Side-chain changes in a nanobody against a nuclear transport factor 2 family protein

The target is a nuclear transport factor 2 family protein from Alphaproteobacteria.

Target sequence: MTGQELVDRYFGGMRNRDVETLLSLFVEDAVMILPDGRELAGRDAIRAMYGQLFSMQAPSPTPRTVIASESGVATEIEARLDDGTSRRTANFFQTDEDGRIRRLSIYKRG

Starting nanobody, numbered sequentially along the chain: QVQLQESGGGLVQPGGSLRLSCAASGFTSGSYYLSWVRQAPGEGREWVSSIFASTGATYYADSVKGRFTIARDNVKNTLYLLMDSLKSDDTAVYYCARIEVEGGVPVDDYWGQGTQVTVSS

Backbone model:
Amino acid sequence: MTGQELVDRYFGGMRNRDVETLLSLFVEDAVMILPDGRELAGRDAIRAMYGQLFSMQAPSPTPRTVIASESGVATEIEARLDDGTSRRTANFFQTDEDGRIRRLSIYKRG
Amino acid sequence: QVQLQESGGGLVQPGGSLRLSCAASGFTSGSYYLSWVRQAPGEGREWVSSIFASTGATYYADSVKGRFTIARDNVKNTLYLLMDSLKSDDTAVYYCARIEVEGGVPVDDYWGQGTQVTVSS
Repeated sequence: MTGQELVDRYFGGMRNRDVETLLSLFVEDAVMILPDGRELAGRDAIRAMYGQLFSMQAPSPTPRTVIASESGVATEIEARLDDGTSRRTANFFQTDEDGRIRRLSIYKRG
Repeated sequence: QVQLQESGGGLVQPGGSLRLSCAASGFTSGSYYLSWVRQAPGEGREWVSSIFASTGATYYADSVKGRFTIARDNVKNTLYLLMDSLKSDDTAVYYCARIEVEGGVPVDDYWGQGTQVTVSS
């Protein structure tokens, strides 16, 4: 799986609120690091987070710049709100040999 | 700092009604969800209902649709959960939460101490 395919499936899964498609992109012992530094370890923790998030009907993020290598993908993400503010984050996807996510680090602009 | 304090819990008969309140203090502006989440003894947390602050859109778990109503008063900075047709399965500690979402994930979430709701069968 290429880095661009990973981005397309990840953000497609977010738009469709498709928890199972998202989890299929992660290895079983994958780790997510949230923007506030909290660590979600393993598929079960990640499943619980996305399930809750989608039940709340949270807005889907939009990828902007995508930079891919053999070992991972970095992408800038932007959401512009109706009040003229924007939220910006960066996702660093570290991948295994099959292109699945081992570690996803999410950073916010302060 | 954001501080949340729930009130209005109690003992009620099946079929009865309660109104929970969540007073917020230390609030700063931002795009976020105001949520009710409950936890029965020995169970994990179960999301109940949310309202998105910037749009006012409301969301409900299937288990409470048609029975519970989430509302807020922006002047008083208070979130409400109006619970009708209560069942024994609704017995839980109910938490108020403020959850910000960035990059499609939760951040900077704040939780109250909870209020007990008991529906005696």

All structures and binding effects described here are computed rather than measured.

Step 1. Is the binder expected to bind the target better with Tyr33→Val and Tyr59→Lys?

Prediction: No, worse. In the starting design, Tyr33 of the binder's CDR1 loop lies against target Met56, Ala58 and Pro59 and hydrogen-bonds to the backbone of Gln57 and Ala58. Binder Tyr59, in CDR2, rests on target Gln57. The variant cannot be placed reliably on the target, and either change could be responsible. The starting design remains the parent sequence, the best so far and the basis for the next step.

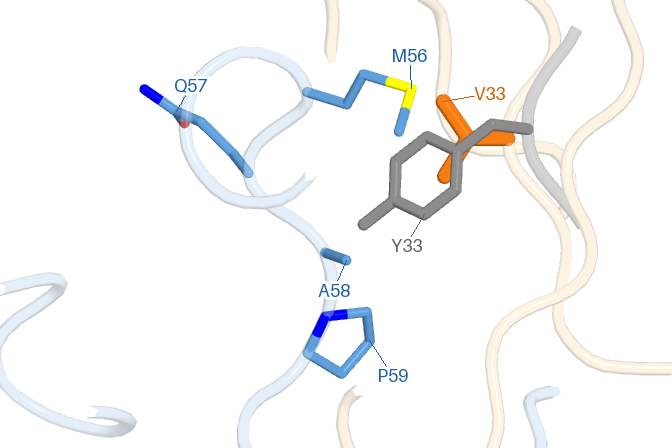
Tyr33→Val beside target Met56, Gln57, Ala58 and Pro59, with the old side chain gray, the new one orange and the target residues blue. Only one of the repeated predictions is pictured each time, with dashes for its possible hydrogen bonds; some don't hold up in repeat predictions, and the text doesn't count them.

Step 2. Is the variant with Ser50→Gly and Val101→Ile predicted to be the better binder here?

Prediction: No, predicted worse. Ser50 in CDR2 only grazes target Met56, while Val101 in CDR3 sits against target Leu53 and Ala58. Glycine loosens the backbone and isoleucine adds bulk, but the variant's position is uncertain and these effects cannot be separated. Neither change is kept.

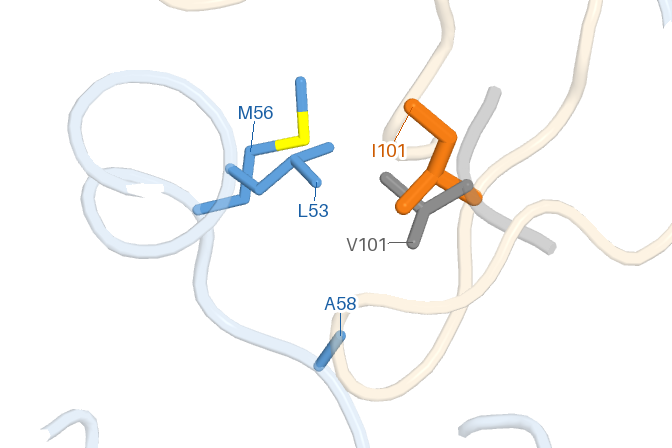
Val101→Ile with target Leu53, Met56 and Ala58.

Step 3. Does the Val101→Gln variant retain less predicted affinity for the target than the parent sequence?

Prediction: Yes, it retains less. A polar amide replaces the hydrocarbon that meets target Leu53 and Ala58. No dependable complex emerges, but these nonpolar side chains probably offer glutamine little in return for the water it would have to shed. Valine stays.

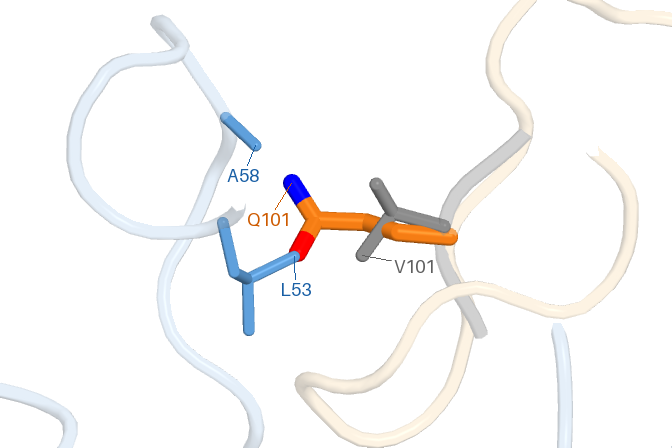
Val101→Gln beside target Leu53 and Ala58.

Step 4. Does Val101→Trp reduce the binder's computed affinity for the target?

Prediction: No, affinity seems steady. Tryptophan keeps valine's contacts with target Leu53 and Ala58 and also reaches Met56 and Pro59. Binder Tyr33 trades its packing against target Met56 for contact with Gln57 and Asp82, and binder Asp108 loses a backbone hydrogen bond to target Asp36. The site appears to accept a large hydrophobic group without net benefit, so the parent sequence keeps valine.

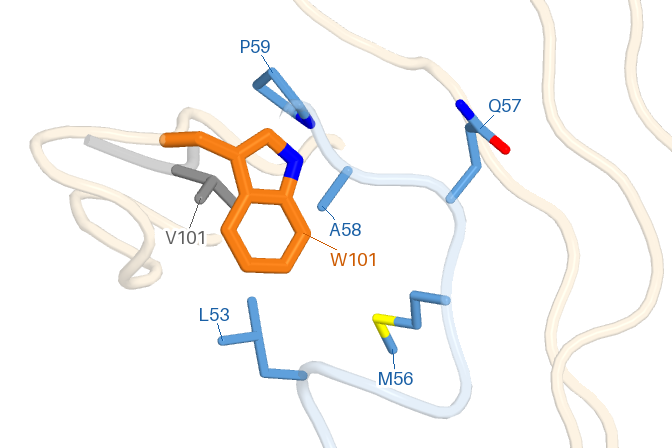
Val101→Trp among target Leu53, Met56, Gln57, Ala58 and Pro59.

Step 5. Does Tyr33→Val alone improve predicted binding to the target?

Prediction: No, it makes binding worse. This change from step 1 is therefore unfavorable by itself, and it is dropped. The variant's placement is unreliable, but valine has neither the broad ring that covers target Met56, Ala58 and Pro59 nor a hydroxyl to offer the neighboring backbone, which plausibly explains the loss.

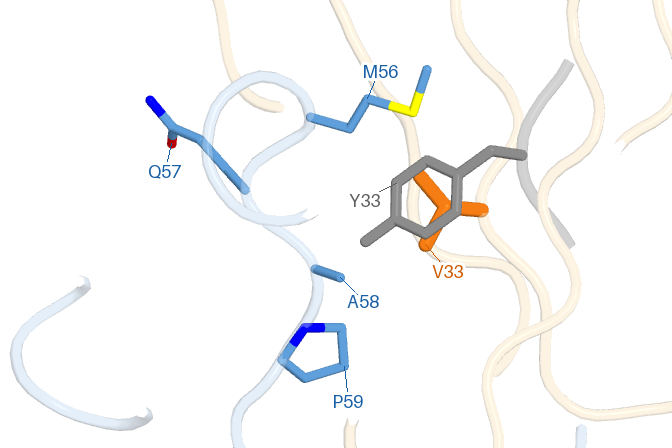
Tyr33→Val alongside the target stretch from Met56 to Pro59.

Step 6. Is the variant with Ser31→Asn and Ile99→Thr expected to bind the target more tightly than the parent sequence?

Prediction: No; binding is weaker. Ser31 in CDR1 lightly brushes target Leu81 and Arg87, and Ile99 in CDR3 leans on target Met56. The smaller, more polar threonine may cover that methionine less well, but the new contacts are uncertain and neither change is tested alone. Both are set aside.

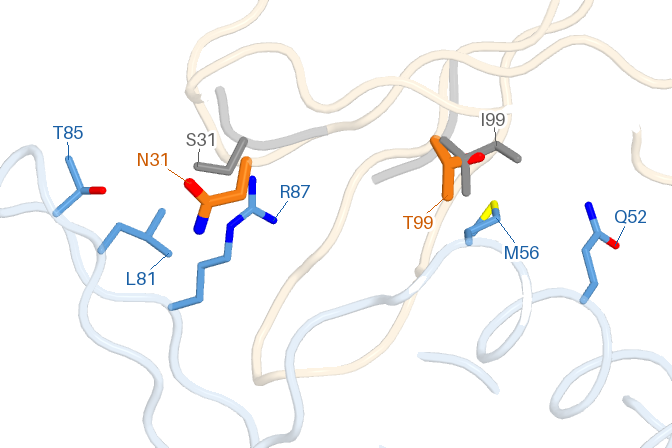
Ser31→Asn and Ile99→Thr, overlaid on the parent's pose, with target Gln52, Met56, Leu81, Thr85 and Arg87.

Step 7. Is the binder predicted to bind the target better with Phe52→Leu and Val107→Lys?

Prediction: No, far worse. Phe52 in CDR2 has no consistent target contact, whereas Val107 in CDR3 rests against target Pro35. Lysine would bring a positive charge to that nonpolar contact, near target Arg38 and Lys108. This is only a possible cause, since the variant has no trustworthy placement and the leucine may contribute. The parent sequence stands.

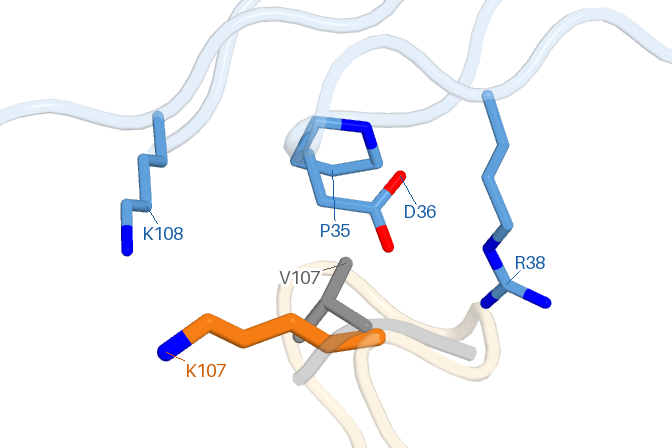
Val107→Lys near target Pro35, Asp36, Arg38 and Lys108.

Step 8. Is the Gly103→Trp variant predicted to be the better binder here?

Prediction: No, predicted worse. Gly103 in CDR3 skims target Pro61, Thr89 and Ile106, and how the tryptophan variant would sit is unresolved. Glycine fits tight spaces and allows backbone angles that other residues resist, so a large ring may crowd the site or distort the loop. Glycine stays.

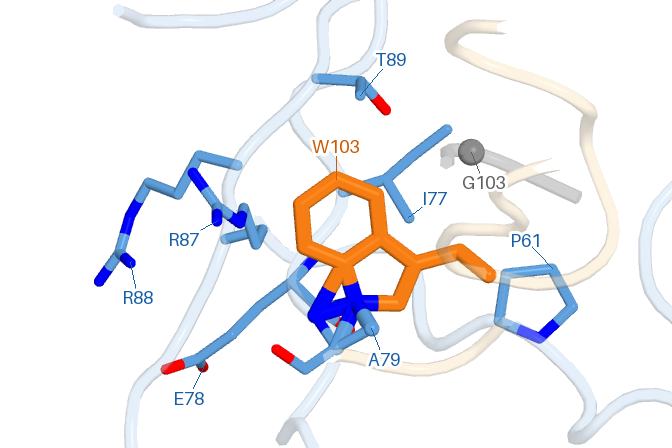
Gly103→Trp with target residues including Pro61, Ile77, Arg87 and Thr89.

Step 9. Does the Phe52→Arg variant retain less predicted affinity for the target than the parent sequence?

Prediction: No, it holds far more. Where phenylalanine has no lasting partner, arginine lies along target Pro59 and forms a salt bridge with Asp82. Binder Ser31 and Ser54 also gain hydrogen bonds to that aspartate. This polar network appears to outweigh the contacts that CDR3 gives up, between Val101 and target Ala58, Val105 and target Met49, and Asp108 and target Asp36 (a backbone hydrogen bond). The variant becomes the parent sequence.

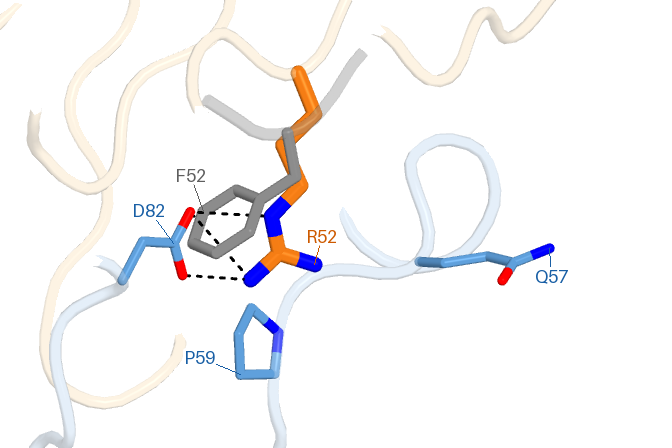
Phe52→Arg with target Gln57, Pro59 and Asp82.

Step 10. Does Asp108→Val reduce the binder's computed affinity for the target?

Prediction: No, affinity seems to increase. Asp108 in CDR3 forms a salt bridge with target Lys108 but also sits close to the negative charge of target Asp36. Valine only brushes Asp36 and presumably relieves the repulsion. Target Lys108 now pairs with binder Glu102, binder Glu100 gains a salt bridge to target Arg87, and binder Val101 regains target Ala58, although some packing is lost elsewhere. The change is carried forward.

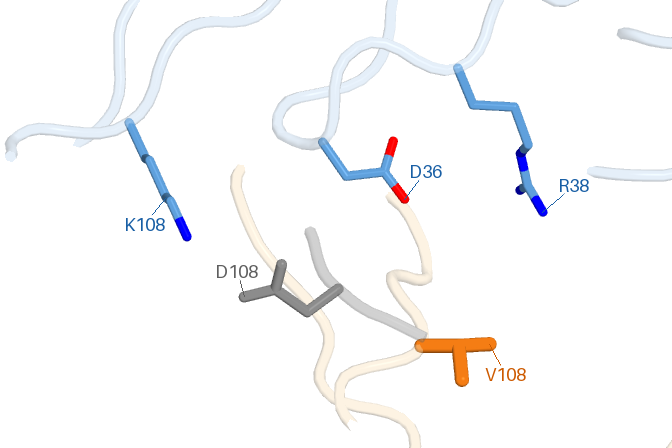
Binder Asp108→Val beside target Asp36, Arg38 and Lys108.

Step 11. Do Leu34→Met and Asp109→Thr in the binder improve predicted binding to the target?

Prediction: Yes. Neither position 34 in CDR1 nor position 109 in CDR3 consistently touches the target in the parent or the variant, and binder Ser31 loses its hydrogen bond to the backbone of target Asp82. The contacts do not explain the gain, and neither change can be credited alone. Both join the parent sequence.

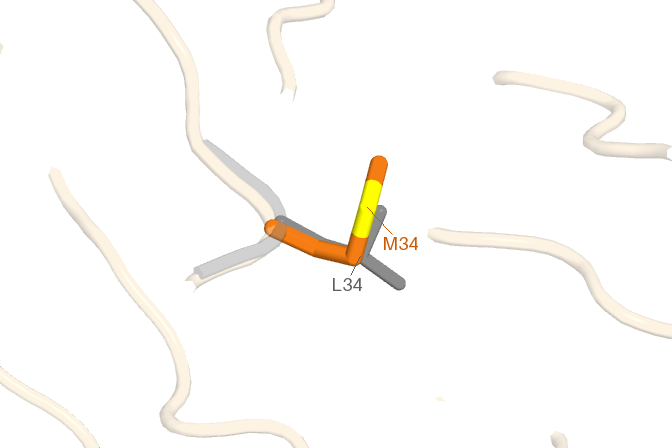
Binder Leu34→Met, with no target residue near enough to be drawn.

Step 12. Is the Gly103→Leu variant expected to bind the target more tightly than the parent sequence?

Prediction: No; binding is much weaker. Glycine here makes glancing contact with target Ile77, Thr89, Asn91 and Ile106, while leucine presses against Arg87, Thr89 and Lys108. Some contacts appear elsewhere, but binder Glu102 loses its salt bridge to target Lys108 and binder Arg52 leaves target Pro59. Together with step 8, this suggests that bulk at this position upsets the loop's fit. The change is dropped.

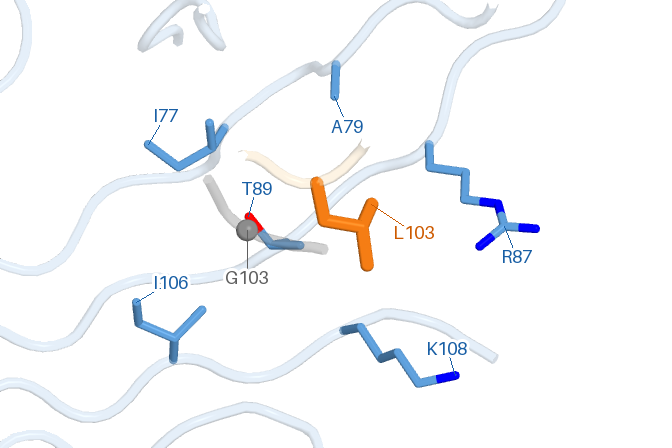
Gly103→Leu among target Ile77, Ala79, Arg87, Thr89, Ile106 and Lys108.

Step 13. Is the binder predicted to bind the target better with Val101→Phe and Gly104→Leu?

Prediction: No, far worse. Phenylalanine keeps target Leu53 and Ala58 and adds Met56. Gly104 in CDR3 skirts target Met14, Leu53, Pro61 and Ile77, whereas leucine lodges against Pro61 and Ala79. Binder Ser31 loses its packing with target Leu81 and Asp82, as does binder Arg52 with target Pro59. Because position 101 tolerates tryptophan in step 4, losing the glycine is the likelier cause, though it is not isolated. Neither change is kept.

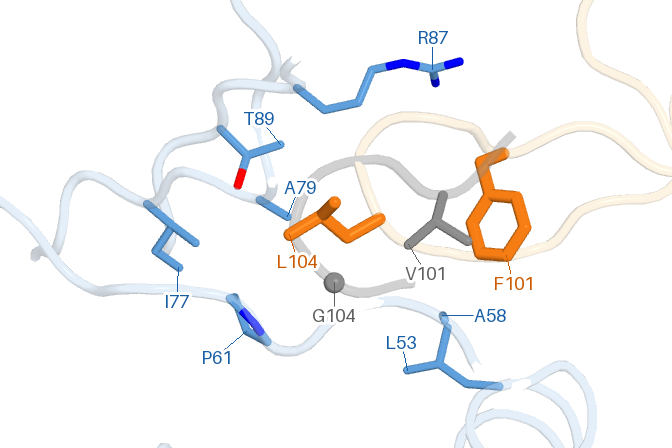
Val101→Phe and Gly104→Leu with target residues including Leu53, Ala58, Pro61 and Ala79.

Step 14. Is the Tyr33→Arg variant predicted to be the better binder here?

Prediction: No, predicted far worse. In the current parent, Tyr33 rests on target Met56 and hydrogen-bonds to its backbone. The arginine variant yields no convincing complex. Arginine can donate hydrogen bonds, but its flexible, charged chain is probably a poor substitute for an aromatic ring against methionine. Tyrosine stays.

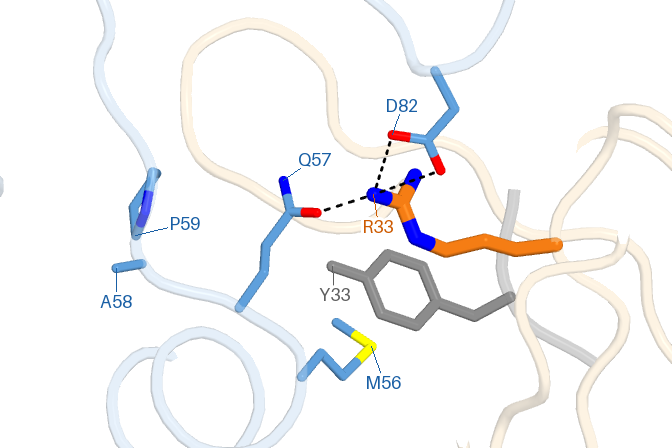
Tyr33→Arg near target Met56, Gln57, Ala58, Pro59 and Asp82.

Step 15. Does the variant with Ser50→Arg and Arg52→Gly retain less computed affinity than the parent sequence?

Prediction: Yes, it retains far less. Glycine removes the side chain that meets target Pro59 and pairs with Asp82, while a long arginine replaces the small serine at the edge of target Met56. An arginine at 50 apparently cannot stand in for the one at 52, although without a reliable complex each change's share is unknown. Both are discarded.

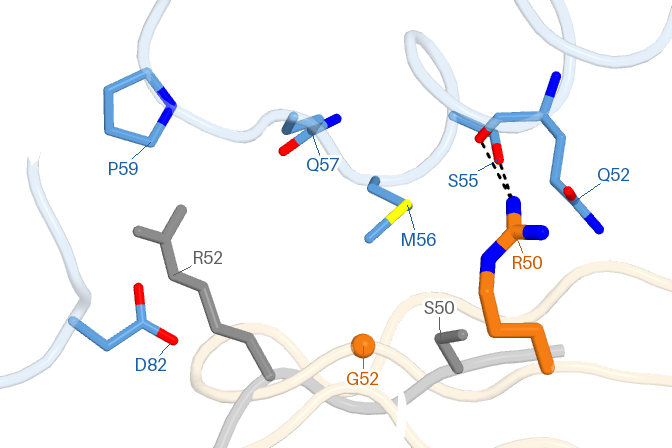
Ser50→Arg and Arg52→Gly with target residues including Met56, Pro59 and Asp82.

Step 16. Does Val105→Ala reduce the binder's predicted affinity for the target?

Prediction: No, affinity seems steady. Val105 in CDR3 nestles among target Leu34, Pro35, Met49 and Ile106. Alanine makes only light contact with target Met32, Leu34, Met49, Leu53 and Ile106. Looser packing in a hydrophobic pocket usually carries a cost, and the contacts do not show why none appears here. The parent sequence keeps valine.

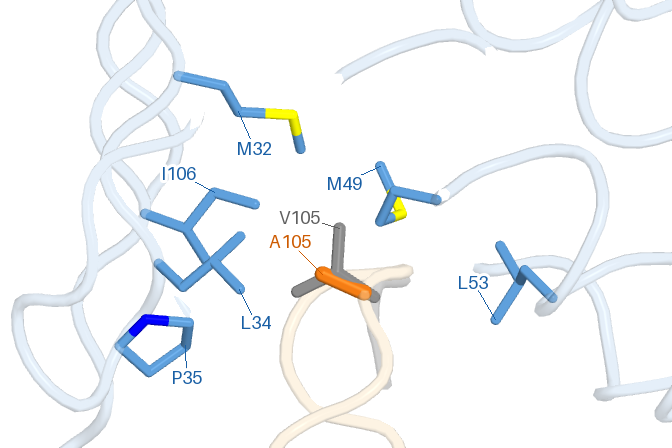
Val105→Ala among target Met32, Leu34, Pro35, Met49, Leu53 and Ile106.

Step 17. Do Ser50→Ala and Tyr59→Leu improve predicted binding to the target?

Prediction: No, they make binding much worse. Binder Tyr59 spans target Ser55, Met56 and Gln57. Leucine no longer reaches Gln57, and alanine loses serine's faint contact with Met56. Despite new hydrogen bonds elsewhere, binder framework residue Trp47 comes away from target Ser55 and Met56, and binder Arg52 from target Pro59. Thinner coverage of this stretch may explain the result, which belongs to the pair. Neither is kept.

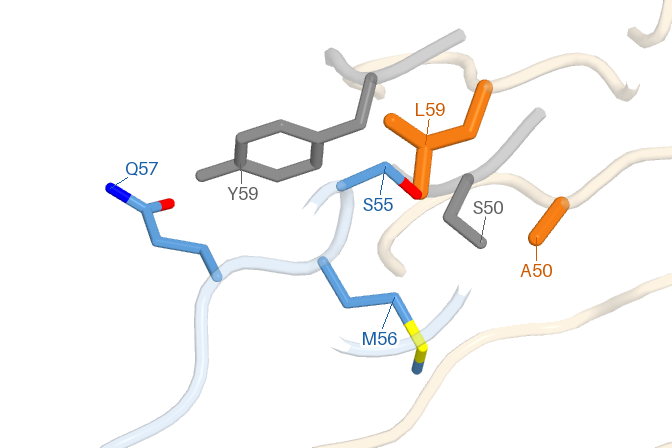
Tyr59→Leu and Ser50→Ala beside target Ser55, Met56 and Gln57.

Step 18. Is the Pro106→Ala variant expected to bind the target more tightly than the parent sequence?

Prediction: No; binding is weaker. Pro106 in CDR3 fits against the target's helical residues Met49, Gln52 and Leu53. Alanine merely grazes these and target Leu34, and binder Val105 loses its contact with target Pro35. The proline ring probably supplies both a nonpolar surface and a stiff backbone that positions its neighbor. Proline stays.

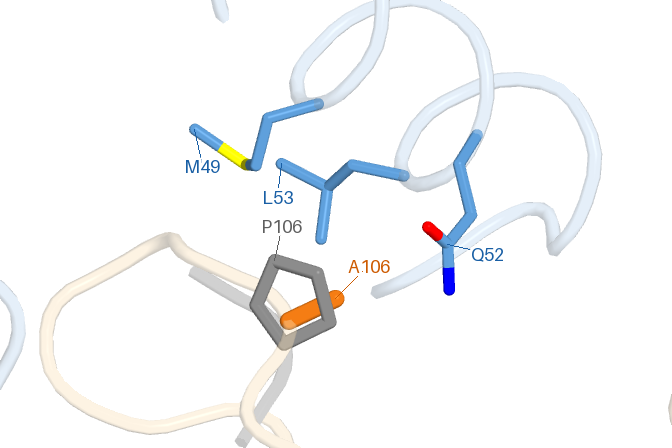
Pro106→Ala with target Met49, Gln52 and Leu53.

Step 19. Is the binder predicted to bind the target better with Tyr33→Leu?

Prediction: No, far worse. Leucine scarcely reaches target Met56 and cannot make tyrosine's hydrogen bond to its backbone. Binder Arg52 picks up a bond to that backbone but leaves target Pro59, and binder Pro106 loses target Gln52. Since valine and arginine also fare poorly, position 33 seems to depend on tyrosine's combination of ring and hydroxyl. The change is dropped.

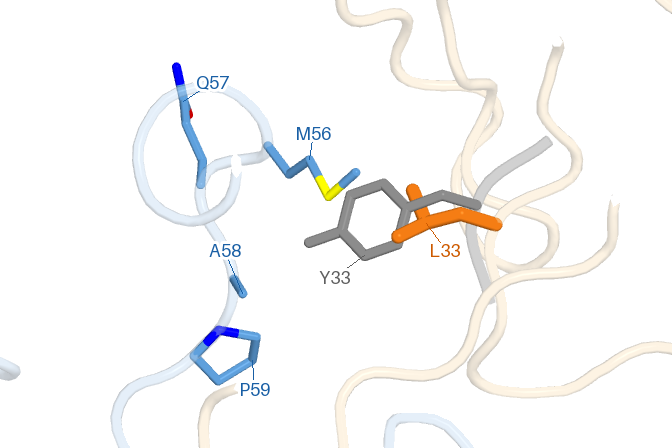
Tyr33→Leu beside target Met56, Gln57, Ala58 and Pro59.

The best design overall is the parent sequence from step 11, which carries Leu34→Met, Phe52→Arg, Asp108→Val and Asp109→Thr. It is predicted to bind far better than the starting nanobody, and its interface is modelled with confidence.

Final sequence: QVQLQESGGGLVQPGGSLRLSCAASGFTSGSYYMSWVRQAPGEGREWVSSIRASTGATYYADSVKGRFTIARDNVKNTLYLLMDSLKSDDTAVYYCARIEVEGGVPVVTYWGQGTQVTVSS

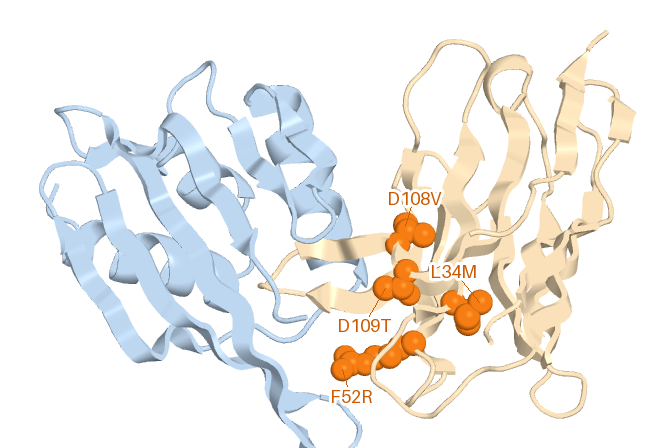
The whole final complex, with the target pale blue, the binder pale orange and the side chains that differ from the start as orange spheres.

Against this target, the predictions favor a binder that covers the stretch from target Ser55 to Pro59 with aromatic side chains and offers a positive charge to target Asp82. On the binder, that means tyrosine at 33, accompanied by Trp47 and Tyr59, and arginine at 52, with Ser31 and Ser54 close by. The evidence is direct for positions 33 and 52, whereas Tyr59 is changed only alongside another residue and Trp47 is never varied.

In CDR3, the predictions favor proline at 106 against the target helix, glycine at 103 and probably 104, and a hydrophobic residue at 101, where valine and tryptophan are comparable. Position 105 accepts valine or alanine. Charge appears to need careful placement: binder Glu100 and Glu102 meet the basic patch formed by target Arg87 and Lys108, while neutral valine is preferred to aspartate at binder position 108, beside target Asp36. Binder Met34 and Thr109 are favored as a pair, for reasons that remain unclear.

The predictions argue against replacing binder Tyr33 or Pro106, putting polar glutamine at 101 or adding bulk at 103. On the less direct evidence of paired changes, they also discourage altering binder Ser50 or Ile99 and placing lysine at 107, against target Pro35.